Target, the bacterial small ribosomal subunit protein uS9: MPKFKKNNNKKIEKLPTSDCFYSVGRRKTAIAQVRLYKGKGDIFVNNKNAKDYFPEAFYTKLIEPLSDLSFQGKYDIYALVLGGGLSSQADAIKLGISRSLLKENPELKATLKKSKFLTRDSRVVERKKPGRKKARKSPQWAKR

Starting minibinder, 78 residues: EEEEDEEKELWFEIIFRAIRENGGNIKKVAKQMAEDLDEEDYKILQNLADDLAEDGDEKNAQVIKFIYRLLEEYRAQQ

The site centered on a sheet of the target, where Y22, V24, I31, L80 and L82 offered nonpolar surface, bordered by basic R26, R35, R99 and K103. Binder helices 1 and 2 lay on this surface, while helices 1 and 3 met F4 in the target's N-terminal tail. All structures were model-generated and all binding effects were predicted from them, with nothing measured. Each round mutated the template, meaning the best binder so far.

Round 1 made E7L in helix 1, and the variant seemed, by prediction, to bind more strongly than the starting design. The glutamate had formed a salt bridge with target R26. Leucine instead rested on target T29 and I31, and in the shifted pose binder E40 took over R26. The binder probably gained nonpolar contact without leaving the arginine unpaired. E7L entered the template.

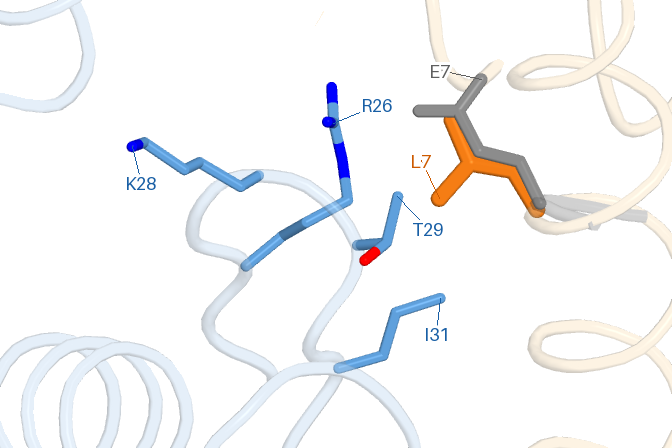
E7L near target R26, T29 and I31, with the old side chain gray, the new one orange and target residues blue. These views use one predicted model apiece and draw its polar contacts as dashes; the text goes by what most predictions agree on, which may be fewer bonds.

In round 2, D5E in helix 1 and D55E in helix 3 raised predicted affinity over the template. Position 5 had no steady contact either way. In this comparison D55 only grazed the target, whereas the longer E55 hydrogen-bonded to the backbone of target K3 and lay against F4. The pose moved, bringing binder K8, E9 and F12 onto F4, which suggested a better hold on the tail. Both mutations were kept.

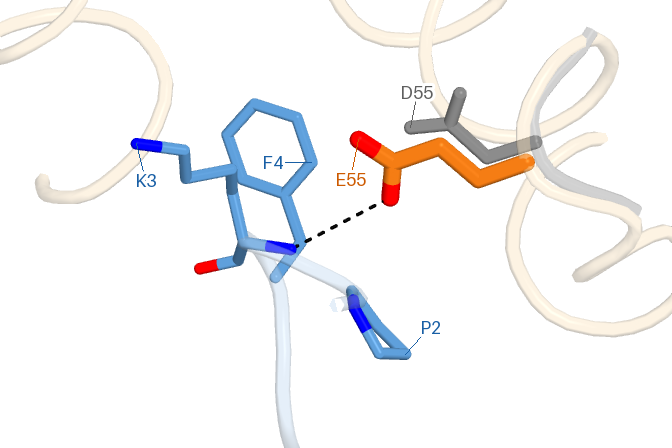
D55E beside target P2, K3 and F4.

When round 3 made K8Q and W11Y in helix 1, computed binding went down. Position 8 left target F4, and tyrosine reached only target I31 where tryptophan had spanned V24 and I31. Binder E9 and F12 also came off the tail. New salt bridges to target R127 and R136 apparently did not compensate.

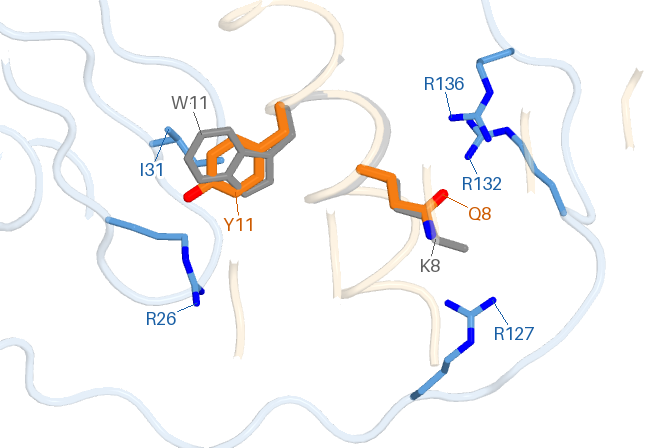
W11Y and K8Q with target R26, I31, R127, R132 and R136.

For the round 4 binder, carrying E6L and E13T in helix 1, modelled association was strongly disfavored relative to the template. E6 had touched target T29, and E13 had hydrogen-bonded to target N7 while lying on L82. The variant could not be placed reliably, so its contacts offered no explanation.

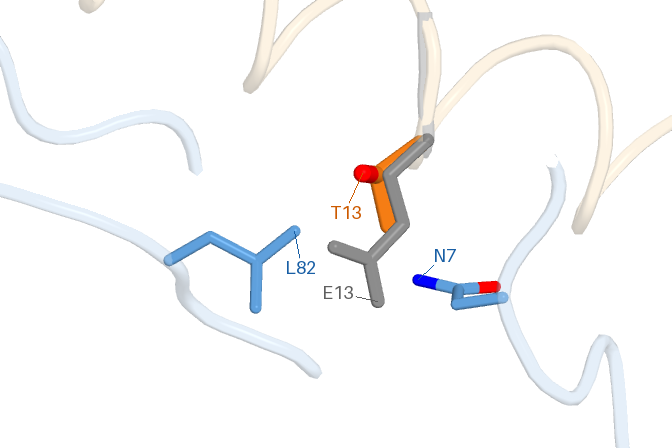
E13T laid onto the template's pose, near target N7 and L82.

The round 5 variant, E21F in helix 1 with Q46R in helix 3, seemed in the model to bind far less strongly. Phenylalanine touched target L15 and R35 but could not keep glutamate's salt bridge to R35. Position 46 had no stable contact before or after. The shifted pose also took binder K8, E9 and F12 off target F4, a likely part of the cost.

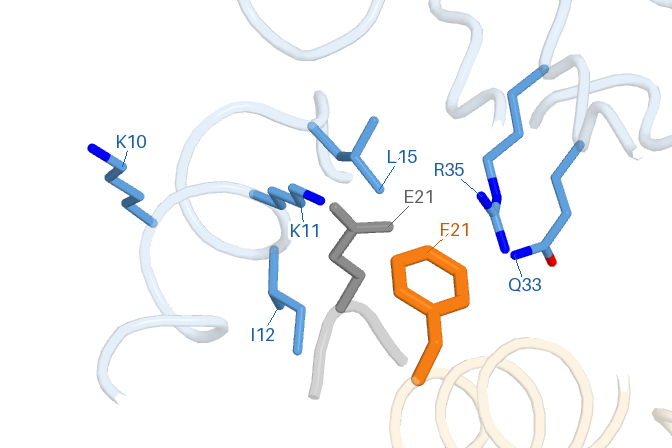
E21F among target K11, I12, L15 and R35.

Against the same baseline, round 6's helix 1 mutations W11Y and F16A sharply lowered predicted affinity. Tyrosine again lost target V24, and binder K8, E9 and F12 again left target F4. Neither F16 nor alanine held a steady contact, so any effect there may have been indirect.

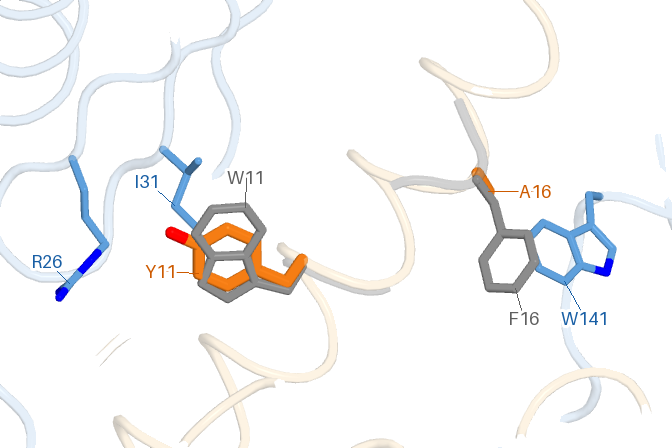
W11Y and F16A with target R26, I31 and W141.

With W11Y and the helix 3 mutation D51A in round 7, computed binding went far down. Alanine preserved position 51's contact with target F4, but tyrosine missed target V24. Binder D36 also stopped leaning on target R99, and binder D38 lost its bridge to target R26. Although W11Y was never isolated, the pattern suggested that the larger indole ring was needed to cover both V24 and I31.

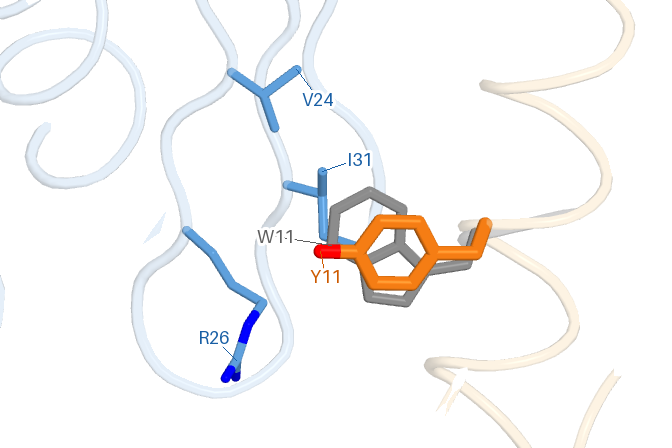
W11Y beside target V24, R26 and I31.

Round 8 combined E35D in helix 2 with D41E and E55L in helix 3, and predicted association was disfavored. The shorter D35 no longer reached target K103, while the longer E41 paired with target R120 as well as R26. Leucine, lacking a polar side chain, gave up E55's hydrogen bond to target K3 and also left F4. The losses apparently outweighed the added pairing.

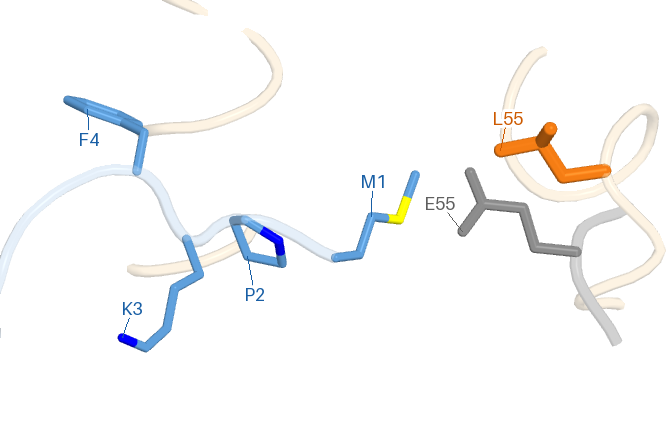
E55L near target M1, P2, K3 and F4.

In round 9, the variant with F16H in helix 1 and M33Y in helix 2 was predicted to bind far less strongly. Locally it gained: histidine touched target W141, and tyrosine kept methionine's contacts with target Y22 and V24 while hydrogen-bonding to Y22 and Q33. But the pose moved, separating binder W11 from target V24 and binder K8 and E9 from target F4. The bulkier ring may have displaced helix 1.

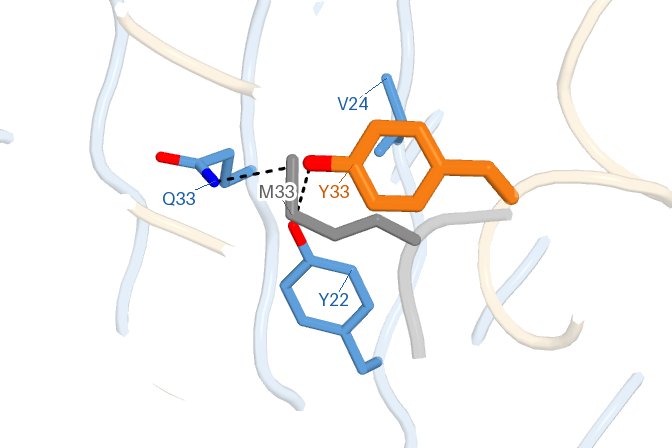
M33Y with target Y22, V24 and Q33.

Relative to the template, E6D and F12K in round 10 lowered modelled affinity. These helix 1 positions both disengaged, 6 from target T29 and 12 from target F4, K5 and K6. Binder K8, E9 and L48 left F4 too. Lysine was plausibly a poor replacement for an aromatic ring beside a lysine-rich tail.

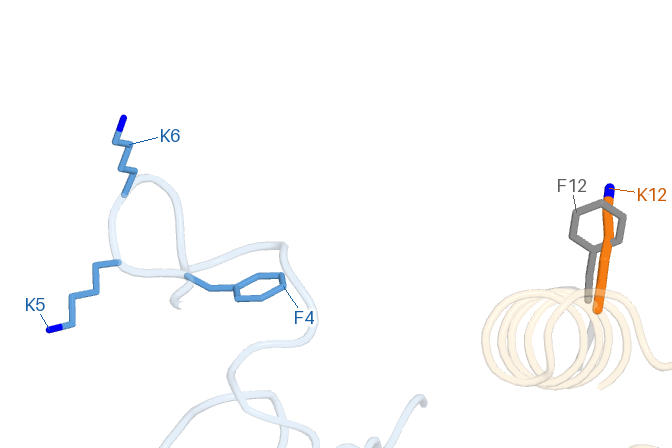
F12K beside target F4, K5 and K6.

When round 11 made L10G, R17D and R20E in helix 1, predicted binding went up. Glycine surrendered leucine's packing against target L82 and G83, and position 20 went from marginal contact to nothing steady. D17 still touched target L80, added a hydrogen bond to Q33 and took over the R35 salt bridge from binder E21. In the new pose, binder E6 hydrogen-bonded to target T29 and the G84 backbone. Acidic residues probably suited this basic edge, and glycine may have let the helix resettle. All three were carried forward.

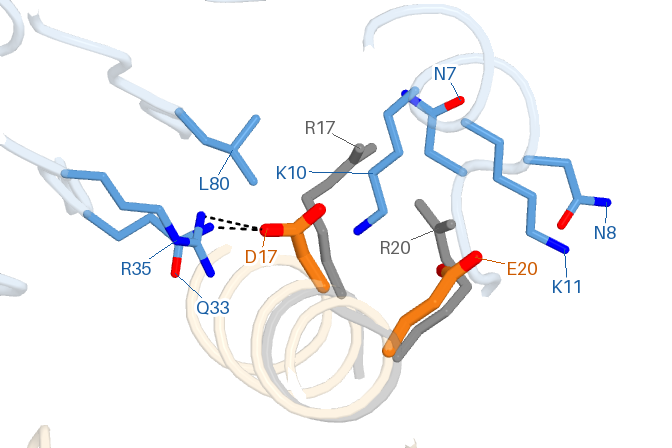
R17D and R20E near target K10, K11, Q33, R35 and L80.

For the binder carrying K8I, A18L and E21Q in round 12, computed association was heavily disfavored. Along helix 1, position 8 lost target F4, leucine reached target Y22 where alanine had only brushed it, and Q21 exchanged packing against target L15 and R35 for a hydrogen bond to R35. Binder F12, I14 and D17 lost contacts as the pose changed, perhaps through crowding at 18.

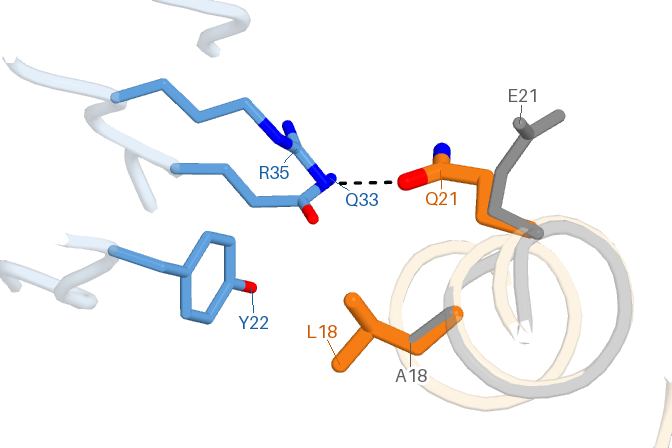
E21Q and A18L with target Y22, Q33 and R35.

Round 13's variant, with D38K in a loop and E55P in helix 3, appeared far weaker in predicted binding. D38 had formed salt bridges with target R26 and R120, whereas lysine put a positive charge beside R120. Proline dropped E55's hold on target K3 and F4 and may have distorted the helix. Either could have accounted for the decline.

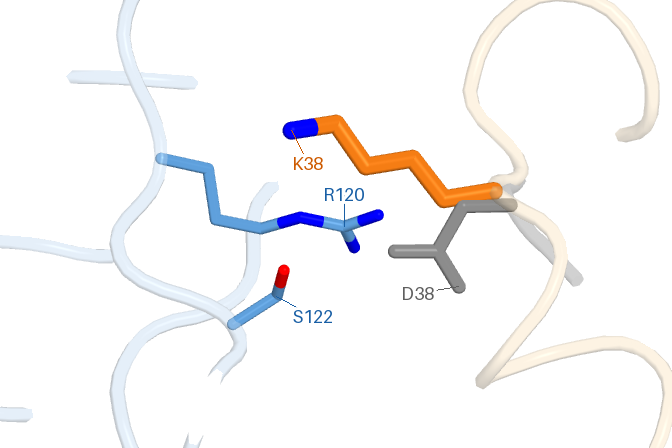
D38K near target R120 and S122.

In round 14, E6T in helix 1 with Q32E and D36H in helix 2 greatly lowered expected affinity. No dependable pose emerged, leaving only the old contacts as clues. E6 had bonded to target T29 and G84, and Q32 had rested on target Y22. D36 had made backbone-mediated hydrogen bonds with target V24 and R99 and a salt bridge with K103, a network histidine was unlikely to reproduce.

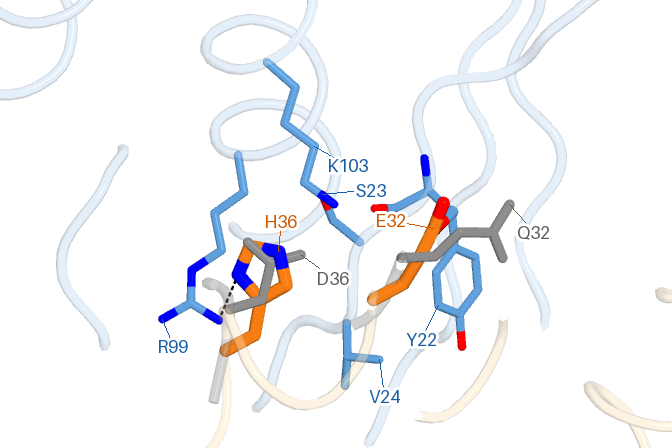
D36H and Q32E with target Y22, S23, V24, R99 and K103.

With E5Q and E9Y in helix 1 and D51N in helix 3, modelled binding went down in round 15. Both neutral amides lost the salt bridges their acids had made with target K3, and tyrosine did not keep E9's contact with target F4. Binder D17 also lost its pairing with target R35. Removing three negative charges together probably weakened attraction to the basic tail.

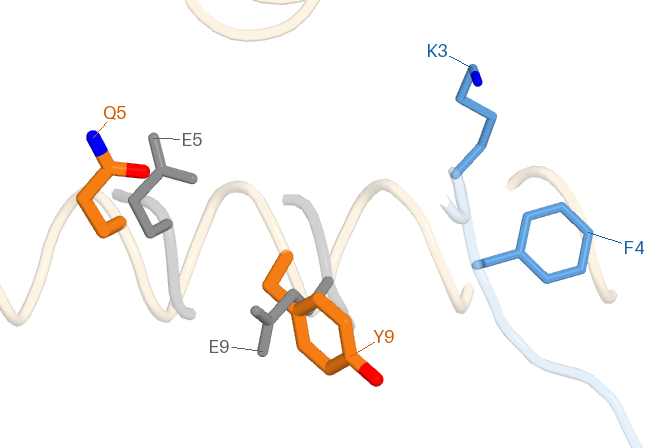
E5Q and E9Y beside target K3 and F4.

For round 16's helix 1 pair, L7I and A18K, predicted association was strongly disfavored. The β-branched isoleucine kept target T29 but missed I31. Lysine, replacing a scarcely engaged alanine, touched target Y22 and brought its charge close to R35, likely a repulsive arrangement. Binder D17 lost its bonds to target Q33 and R35, although binder E21 regained the R35 bridge.

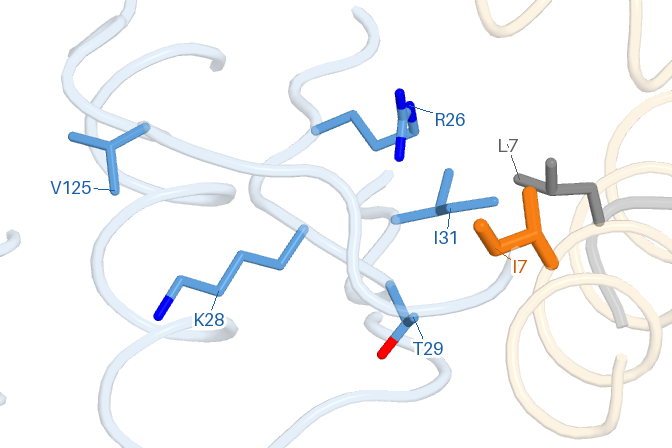
L7I near target R26, T29 and I31.

The round 17 variant, E9Q with F12L in helix 1, seemed by prediction to bind about as strongly as the template. Glutamine only skimmed the tail where E9 had lain on target F4. Leucine lost target K5 and K6 but retained F4, suggesting that a nonpolar residue at 12 could suffice without being aromatic. Neither mutation was kept.

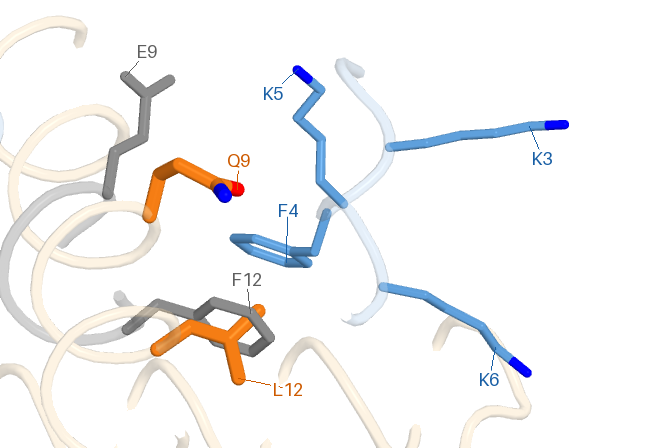
F12L and E9Q with target K3, F4, K5 and K6.

In round 18, E1R at the N-terminus and D51A in helix 3 raised computed affinity above the template's. Position 1 went from grazing target K128 to having no steady partner. Alanine traded a salt bridge with target K3 for contact with F4, and binder E55 reached target P2. A small nonpolar side chain may have suited F4, in which case round 7's decline more likely came from W11Y, though the templates differed. Both mutations were retained.

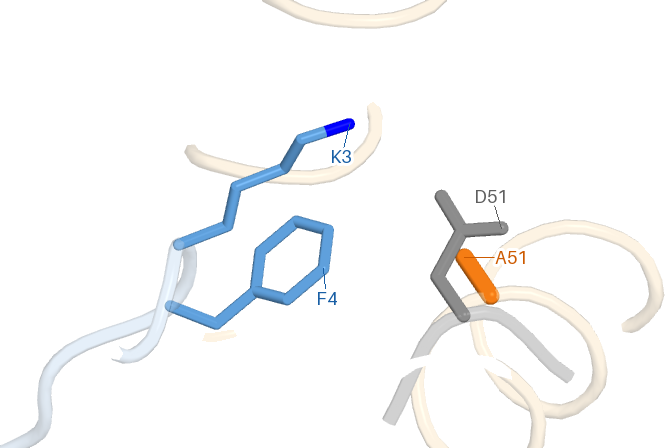
D51A beside target K3 and F4.

When round 19 made E13L in helix 1 and E72V in helix 4, predicted binding went up. Leucine kept glutamate's contact with target L82 and added K6 and N7, although binder E55 lost target P2 and its hydrogen bond to K3. Position 72 had no lasting contact in either form. Nonpolar packing between sheet and tail was the likelier cause, but it was not isolated. Both mutations entered the template.

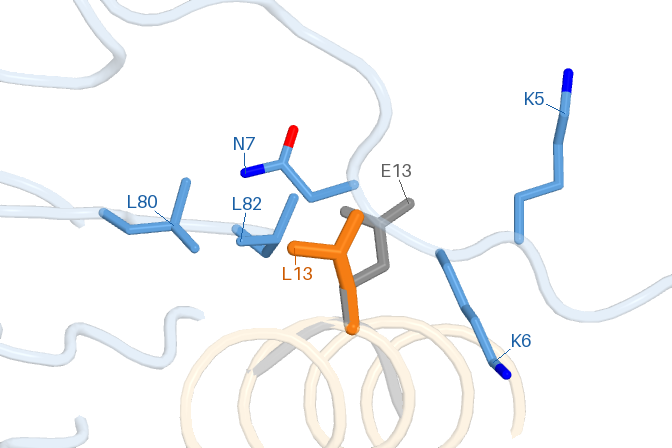
E13L among target K6, N7, L80 and L82.

The best design came from round 19 and carried E1R, D5E, E7L, L10G, E13L, R17D, R20E, D51A, D55E and E72V. Its interface was modelled with confidence, and its predicted binding was far stronger than that of the starting design.

Final sequence: REEEEELKEGWFLIIFDAIEENGGNIKKVAKQMAEDLDEEDYKILQNLADALAEEGDEKNAQVIKFIYRLLVEYRAQQ

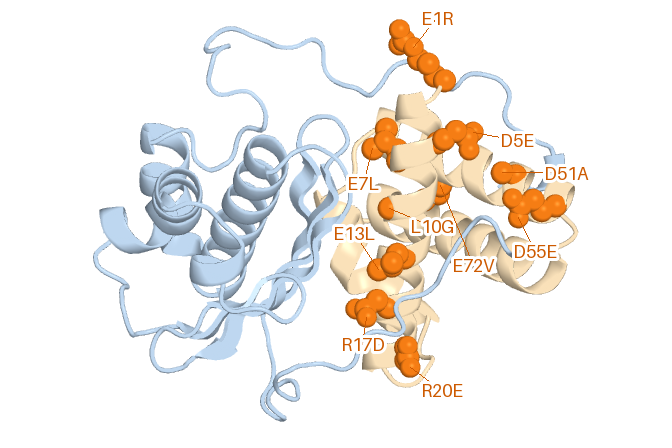
The final complex, with the target pale blue, the binder pale orange and side chains that differ from the start as orange spheres.

Overall, the predictions favored a nonpolar face on binder helix 1: leucine at 7 against target T29 and I31, tryptophan at 11 across V24 and I31, and leucine at 13 with isoleucine at 14 on L82. They also favored surrounding target F4, with phenylalanine or leucine at 12, alanine at 51 and glutamate at 55. Around these patches they favored acidic side chains: binder E6 at target T29 and G84, D17 at target Q33 and R35, D36 at target V24, R99 and K103, and D38, E40 and D41 at target R26.

The predictions disfavored designs with lysine at 12, 18 or 38 beside the target's positive charges, tyrosine at 11, added bulk at 18, 21 or 33, or replacements for E6, D36 or E55. Most mutations came in groups, so these preferences remained inferences. New local contacts seldom improved predicted binding when the binder loosened its hold on target F4 or V24.